# A nanobody against a Chloroflexota cytotoxin

The surface this nanobody covers on its target, a cytotoxin from Chloroflexota, runs from an N-terminal strand across helices that mix aromatic and positively charged side chains. All structures and binding effects here are computed, not measured.

Target sequence: MKFRPIQTFWKAYADLPADIKEQARVAFRRFQDGVEHPPFHPLLRIRKMQGHSDIWEGHVNLQYVFTFHIEYDSETGEPTYIFRNIGTHDIYRRP

Starting nanobody: QVQLVESGGGLVQPGRSLRLSCAASGYGGVINEMAWYRQAPGKQRELVASIDVDGSTYYADSVKGRFTISRDNGKNTVYLQMNSLKPEDTAVYYCNVEFTGYWGQGTQVTVSS

Here is the predicted structure of the unmutated complex.
Amino acid sequence: MKFRPIQTFWKAYADLPADIKEQARVAFRRFQDGVEHPPFHPLLRIRKMQGHSDIWEGHVNLQYVFTFHIEYDSETGEPTYIFRNIGTHDIYRRP
Amino acid sequence: QVQLVESGGGLVQPGRSLRLSCAASGYGGVINEMAWYRQAPGKQRELVASIDVDGSTYYADSVKGRFTISRDNGKNTVYLQMNSLKPEDTAVYYCNVEFTGYWGQGTQVTVSS
Repeated sequence: MKFRPIQTFWKAYADLPADIKEQARVAFRRFQDGVEHPPFHPLLRIRKMQGHSDIWEGHVNLQYVFTFHIEYDSETGEPTYIFRNIGTHDIYRRP
Repeated sequence: QVQLVESGGGLVQPGRSLRLSCAASGYGGVINEMAWYRQAPGKQRELVASIDVDGSTYYADSVKGRFTISRDNGKNTVYLQMNSLKPEDTAVYYCNVEFTGYWGQGTQVTVSS
């Protein structure tokens, strides 16, 4: 299982309040656990985004969300989870 | 493939210092946040210190004022200067790139009289 944040995610994460950064770390541990031992933790509320092919959302808390897409290895089928953006629901304009 | 290599652990007496290093290689993007975690026997792994690309730092209360995290962005290397070491600092120390699931093998720090 592989996880890879892109530059947009890192820039957005750097601007988060310190307590939200801590909550994001907790959300990532839940996410990783859900990948390794399905299903995803209910608090993540993982769902596919409307209007976007193959982009998903998850939740840090009620106000903060993150987006990702999944790339599959063409030979092994192994997924890589690409973290795209994080922030308030405003990130839906640039998921 | 991403590799994280920790070094600098050892056995020291209380009150002494150690400097840990972690070199990251094989990562294809900008590493924004690097961190040190530690795990003592029978305990959960805990965040000790972290540093982002612009140098902003975080420290657990138990290490504030004694430990200093720093980084060399040109080498994707993070350091942990550990001063005034106490027996309760005894643990395996792990380097981590946040949000990637990449961990080093760990380096043992033992503080014992």

Numbering is sequential along each chain and follows no antibody scheme. At the outset, the binder's CDR1 places N32 against target W10, and E33 against Y13 and R25. In CDR3, E98 meets target R25 and R29, F99 lies among F9, W10, Y13, A24, R25 and F28, and T100 rests on P5. Framework Y37 hydrogen-bonds to target R29.

Every substitution is in the binder, and each variant is compared with the parent sequence, the best design up to that point.

## 1. G29D + Y58H

If the binder takes on G29D + Y58H, its engagement with the target will likely be enhanced. Position 29 in CDR1 makes no lasting contact as either residue. In CDR2, H58 grazes target E22, where the tyrosine had no stable partner. So faint a contact hardly explains the gain, and neither substitution can be credited alone. Both enter the parent sequence.

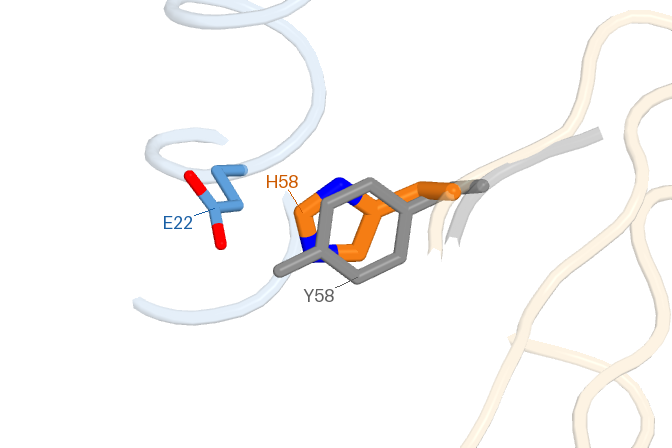
Y58H beside target E22, with the old side chain in gray, the new one in orange and target residues in blue. Throughout, dashed lines are the polar contacts of just the one model drawn; the discussion ignores those that don't recur across predictions.

## 2. N32D + E33M

For N32D + E33M, the predicted effect on binding is unfavorable. D32 lies against target W10 much as the asparagine did. M33 keeps contact with W10 and Y13 but cannot reproduce the glutamate's hydrogen bond to Y13 or its salt bridge to R25. Binder S50 and E98 pick up polar contacts with R25, apparently too little compensation, though N32D may share the blame. The parent sequence stays.

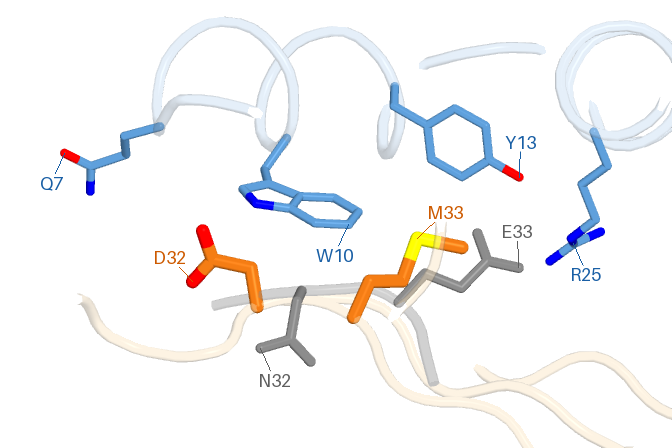
N32D + E33M with target Q7, W10, Y13 and R25.

## 3. V53I + E98D

With V53I + E98D, modelled binding goes down. The larger I53 in CDR2 loses the valine's contacts with target W10 and A14, while the shorter D98 leaves R25 for W10. The whole binder shifts: S50 and H58 gain contacts with target R25 and E22, respectively, but E33 loses its packing against Y13 and F99 its contact with A24. Poorer seating on the helices may be the cost, and neither substitution is kept.

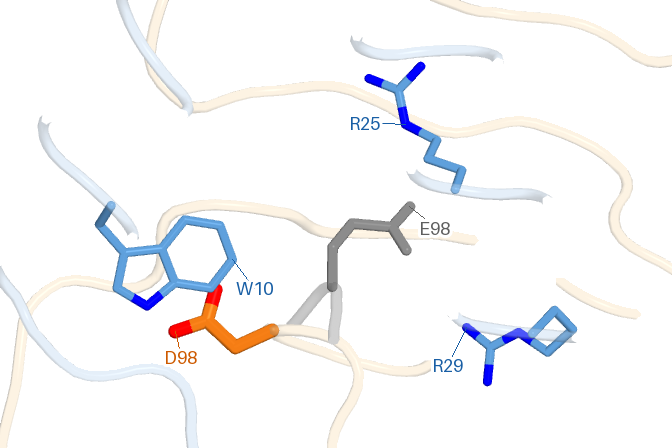
E98D with target W10, R25 and R29.

## 4. T100D

The predicted effect of T100D on binding is strongly negative. In the parent sequence, T100 only brushes target F3, P5 and F28; with aspartate, the binder has no reliable placement. Those neighbors are nonpolar, so a carboxylate would probably give up water without finding a partner. Threonine stays.

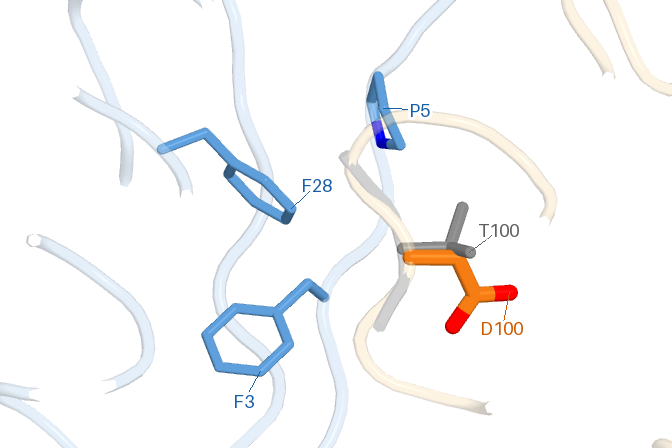
T100D with target F3, P5 and F28.

## 5. I31T + T100F

For I31T + T100F, the computed call is strongly unfavorable. I31 in CDR1 lightly touches target Q7 and W10, and the variant yields no trustworthy complex to compare. Phenylalanine suits the nonpolar surroundings of position 100 chemically but may be too bulky, and the more polar T31 could also contribute. Both are dropped.

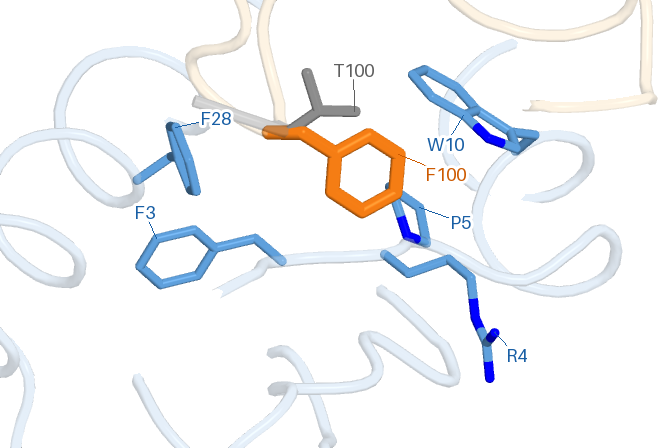
T100F, overlaid on the parent pose, with target F3, R4, P5, W10 and F28.

## 6. F99I + Y102F

In this model, F99I + Y102F appears to leave the binder much worse at binding, with no dependable pose. Y102 in CDR3 only skims target K2, whereas F99 nestles among the helical aromatics. Replacing that flat ring with a smaller, branched side chain is the likelier cause, although the pairing prevents a firm assignment. The parent sequence is unchanged.

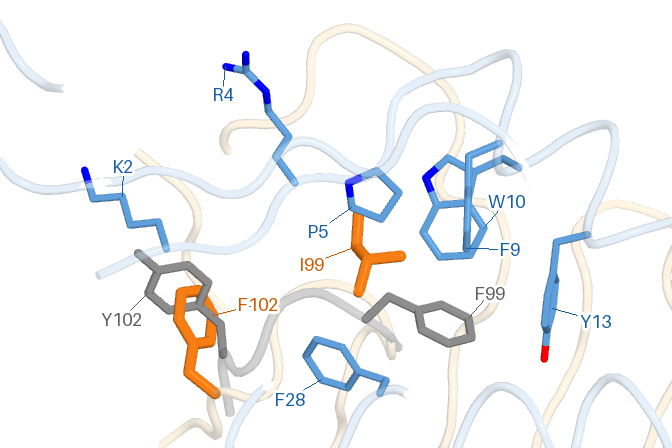
F99I + Y102F, overlaid on the parent pose, with target K2, P5, F9, W10, Y13 and F28.

## 7. F99R

If the binder takes on F99R, its engagement will likely be severely impaired. The phenylalanine's contacts give way to an unresolved binding mode. Arginine would bring positive charge into a largely hydrophobic pocket bordered by target R25, plausibly combining a burial penalty with repulsion. F99 is retained.

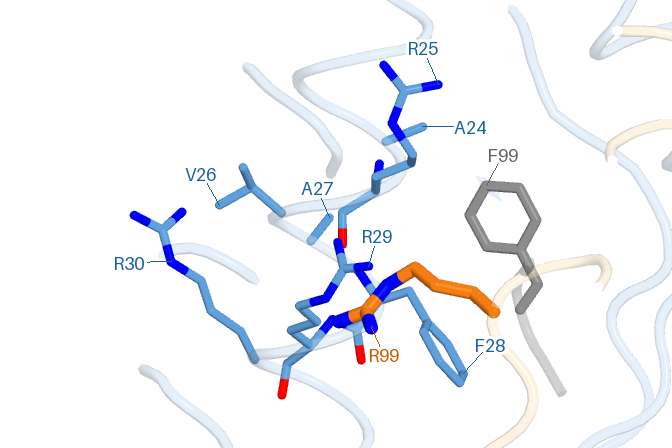
F99R, overlaid on the parent pose, with target A24, R25, F28 and R29.

## 8. E33L + E98G

For E33L + E98G, the expected effect on binding is very unfavorable, and the binder cannot be placed with confidence. Leucine cannot make E33's polar bonds to target Y13 and R25. Glycine removes the side chain that lay along R25 and may loosen CDR3 just before F99. Either loss could matter, and neither substitution goes forward.

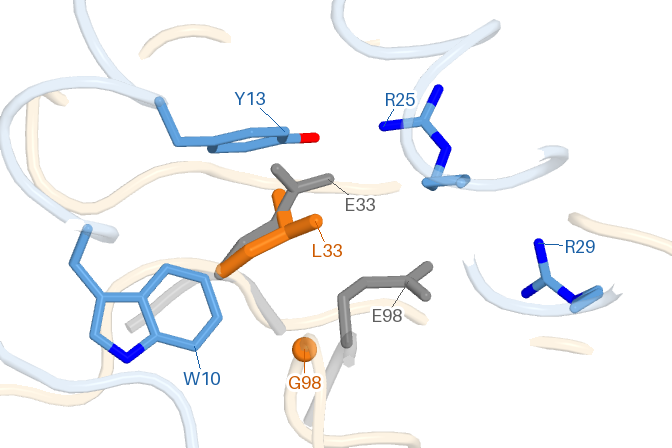
E33L + E98G, overlaid on the parent pose, with target W10, Y13, R25 and R29.

## 9. D52Y + F99E

With D52Y + F99E, predicted binding goes down sharply, and no convincing complex emerges. Tyrosine removes the charge behind the salt bridge from CDR2 D52 to target K21, while glutamate puts a charge where F99 had nonpolar packing. The two probably compound each other, and both are discarded.

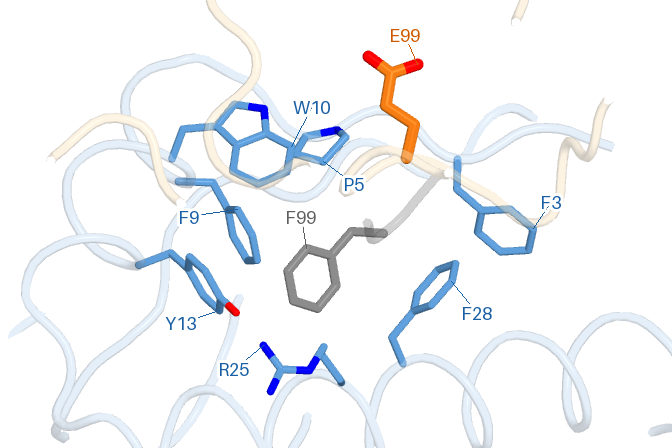
F99E, overlaid on the parent pose, with target P5, F9, W10, Y13, R25 and F28.

## 10. E98V + G101Q

The computed effect of E98V + G101Q on binding is strongly positive. V98 keeps the contact with target R25, so that contact needs no charge. G101 only grazed target F28 and Q32, but Q101 lies against K2 and F3 and hydrogen-bonds to the F3 backbone, tying CDR3 to the N-terminal strand. Binder N32 also gains a hydrogen bond to W10, H58 settles against E22, and F99 reaches P5.

The new strand contact is an attractive explanation, but valine may also help by stiffening the loop, and their shares cannot be separated. Both join the parent sequence.

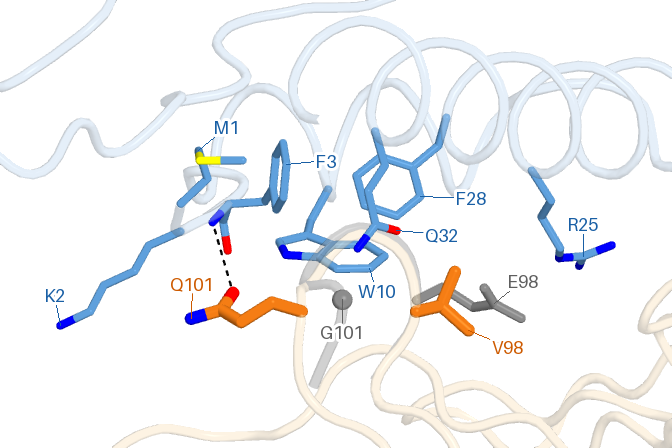
E98V + G101Q with target K2, F3, R25, F28 and Q32.

## 11. E33M + F99W

For E33M + F99W, the predicted verdict is strongly unfavorable. W99 reaches target F66, F83 and I86 but gives up P5, W10 and R25. M33 adds A14 while losing the polar bonds to Y13 and R25. The binder shifts, bringing T100 onto P5 but breaking the N32 hydrogen bond to W10 and the V98 contact with R25. The larger ring seems to fit only at its neighbors' expense, though M33 confounds that reading. Neither is kept.

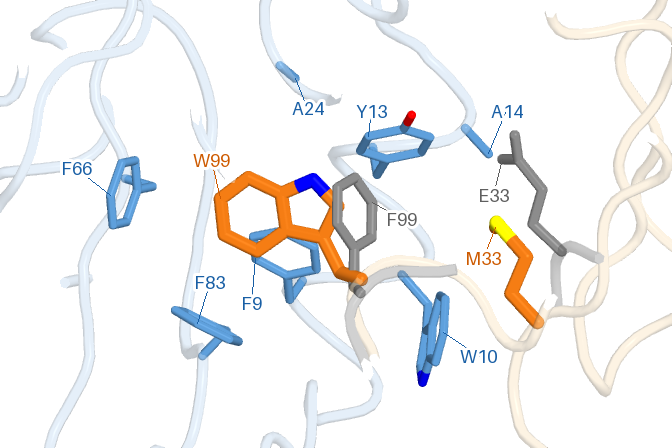
E33M + F99W with target F9, W10, Y13, A14, A24, F66 and F83.

## 12. F99Y + T100I

In this model, F99Y + T100I appears to make the binder a far poorer partner, with no settled pose. Tyrosine preserves the ring but would add a hydroxyl to the hydrophobic pocket. Isoleucine adds bulk where T100 lightly met target F3, P5 and F28. Either could disturb the fit, so the parent sequence stands.

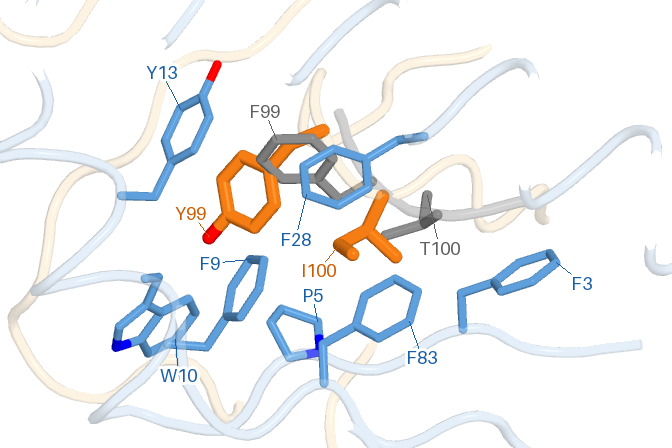
F99Y + T100I with target F3, P5, F9, W10, Y13, F28 and F83.

## 13. D52E

If the binder takes on D52E, its engagement will likely be enhanced. In the current parent sequence, D52 makes only glancing contact with target K21. E52 lies against that lysine and forms a salt bridge, suggesting that the extra methylene brings the same charge within comfortable reach. E52 is carried forward.

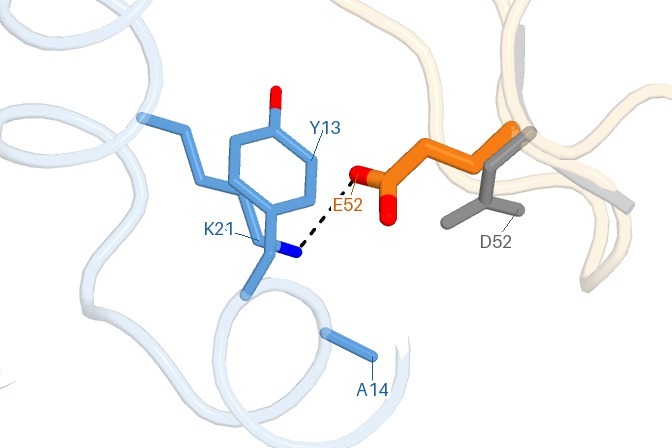
D52E with target Y13, A14 and K21.

## 14. S50D + F99M

For S50D + F99M, the modelled effect on binding is very unfavorable, leaving the binder's position uncertain. S50 in CDR2 just touches target R25, so aspartate looks complementary, but binder E33 already pairs with that arginine. Methionine is hydrophobic yet lacks F99's rigid aromatic face. Either could be responsible, and both are dropped.

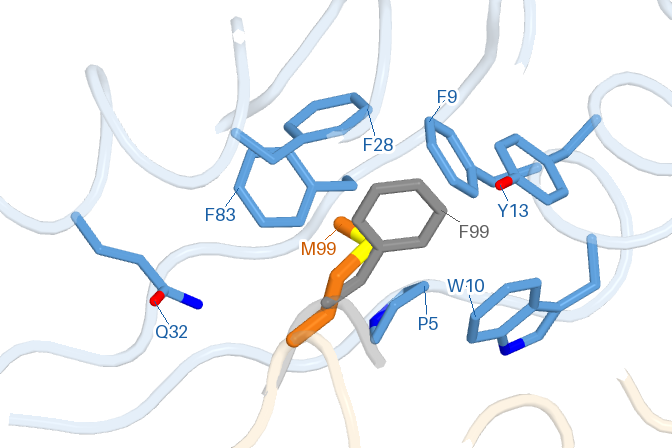
F99M with target P5, F9, W10, Y13, F28, Q32 and F83.

## 15. S50Q

With S50Q, predicted binding goes down steeply. Glutamine turns the serine's faint contact with target R25 into packing and a hydrogen bond. However, binder L47 and H58 lose their contacts with R25, and Q101 loses its packing against F3. The longer side chain apparently crowds an arginine that is already well surrounded. Serine stays.

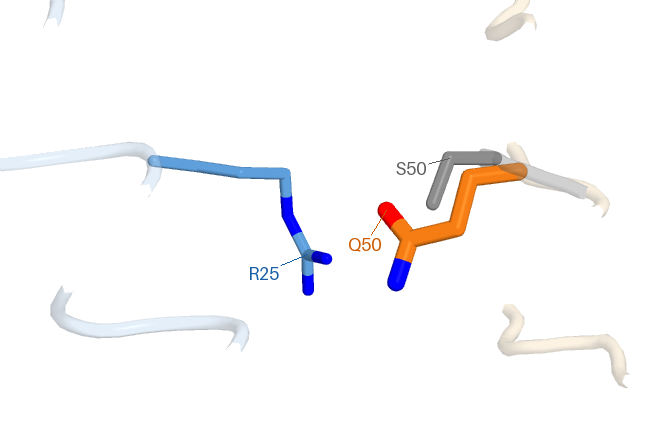
S50Q with target R25.

## 16. F99L

The predicted effect of F99L on binding is strongly negative. Leucine still meets target P5, F9, W10 and F28, but no longer Y13, A24 or R25. Binder E33 loses contact with W10 and L47 with R25, against a new hydrogen bond from H58 to E22. This single substitution suggests that hydrophobicity is insufficient without the ring's size and shape. F99 remains.

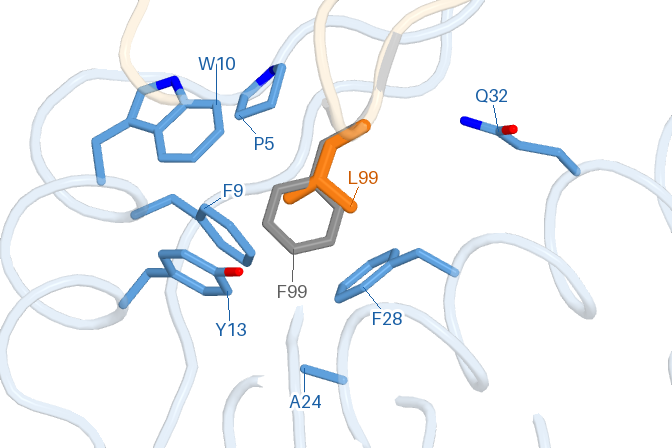
F99L with target P5, F9, W10, Y13, A24, F28 and Q32.

## What this target wants

The best design is variant 13, carrying G29D + D52E + Y58H + E98V + G101Q. It is predicted to bind far better than the starting nanobody, with a confidently modelled interface.

Final nanobody: QVQLVESGGGLVQPGRSLRLSCAASGYGDVINEMAWYRQAPGKQRELVASIEVDGSTHYADSVKGRFTISRDNGKNTVYLQMNSLKPEDTAVYYCNVVFTQYWGQGTQVTVSS

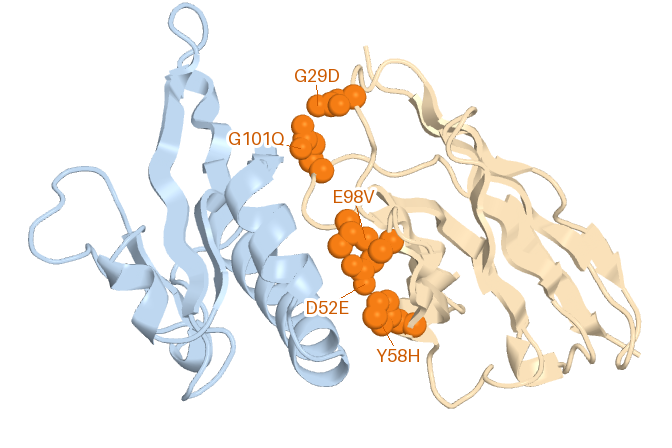
The final complex, with the target in pale blue, the binder in pale orange and side chains that differ from the start as orange spheres.

The predictions favor phenylalanine at binder position 99, filling the pocket formed by target P5, F9, W10, Y13, A24, R25 and F28. Every variant replacing it fares far worse, although only arginine and leucine are tested alone. Around it, they favor glutamate at 33 for target Y13 and R25, glutamate at 52 to reach K21, and N32 hydrogen-bonded to W10. In CDR3, V98 against R25 and Q101 on the N-terminal strand are favored as a pair.

Target R25 seems best served by a small serine at binder position 50, leaving room for L47 and H58, while Y37 rests against R29. The predictions argue against charge at 99, an acid or probably added bulk at 100, and loss of the carboxylate at 33. They also caution against a new hydrogen bond that comes at the price of the surrounding packing.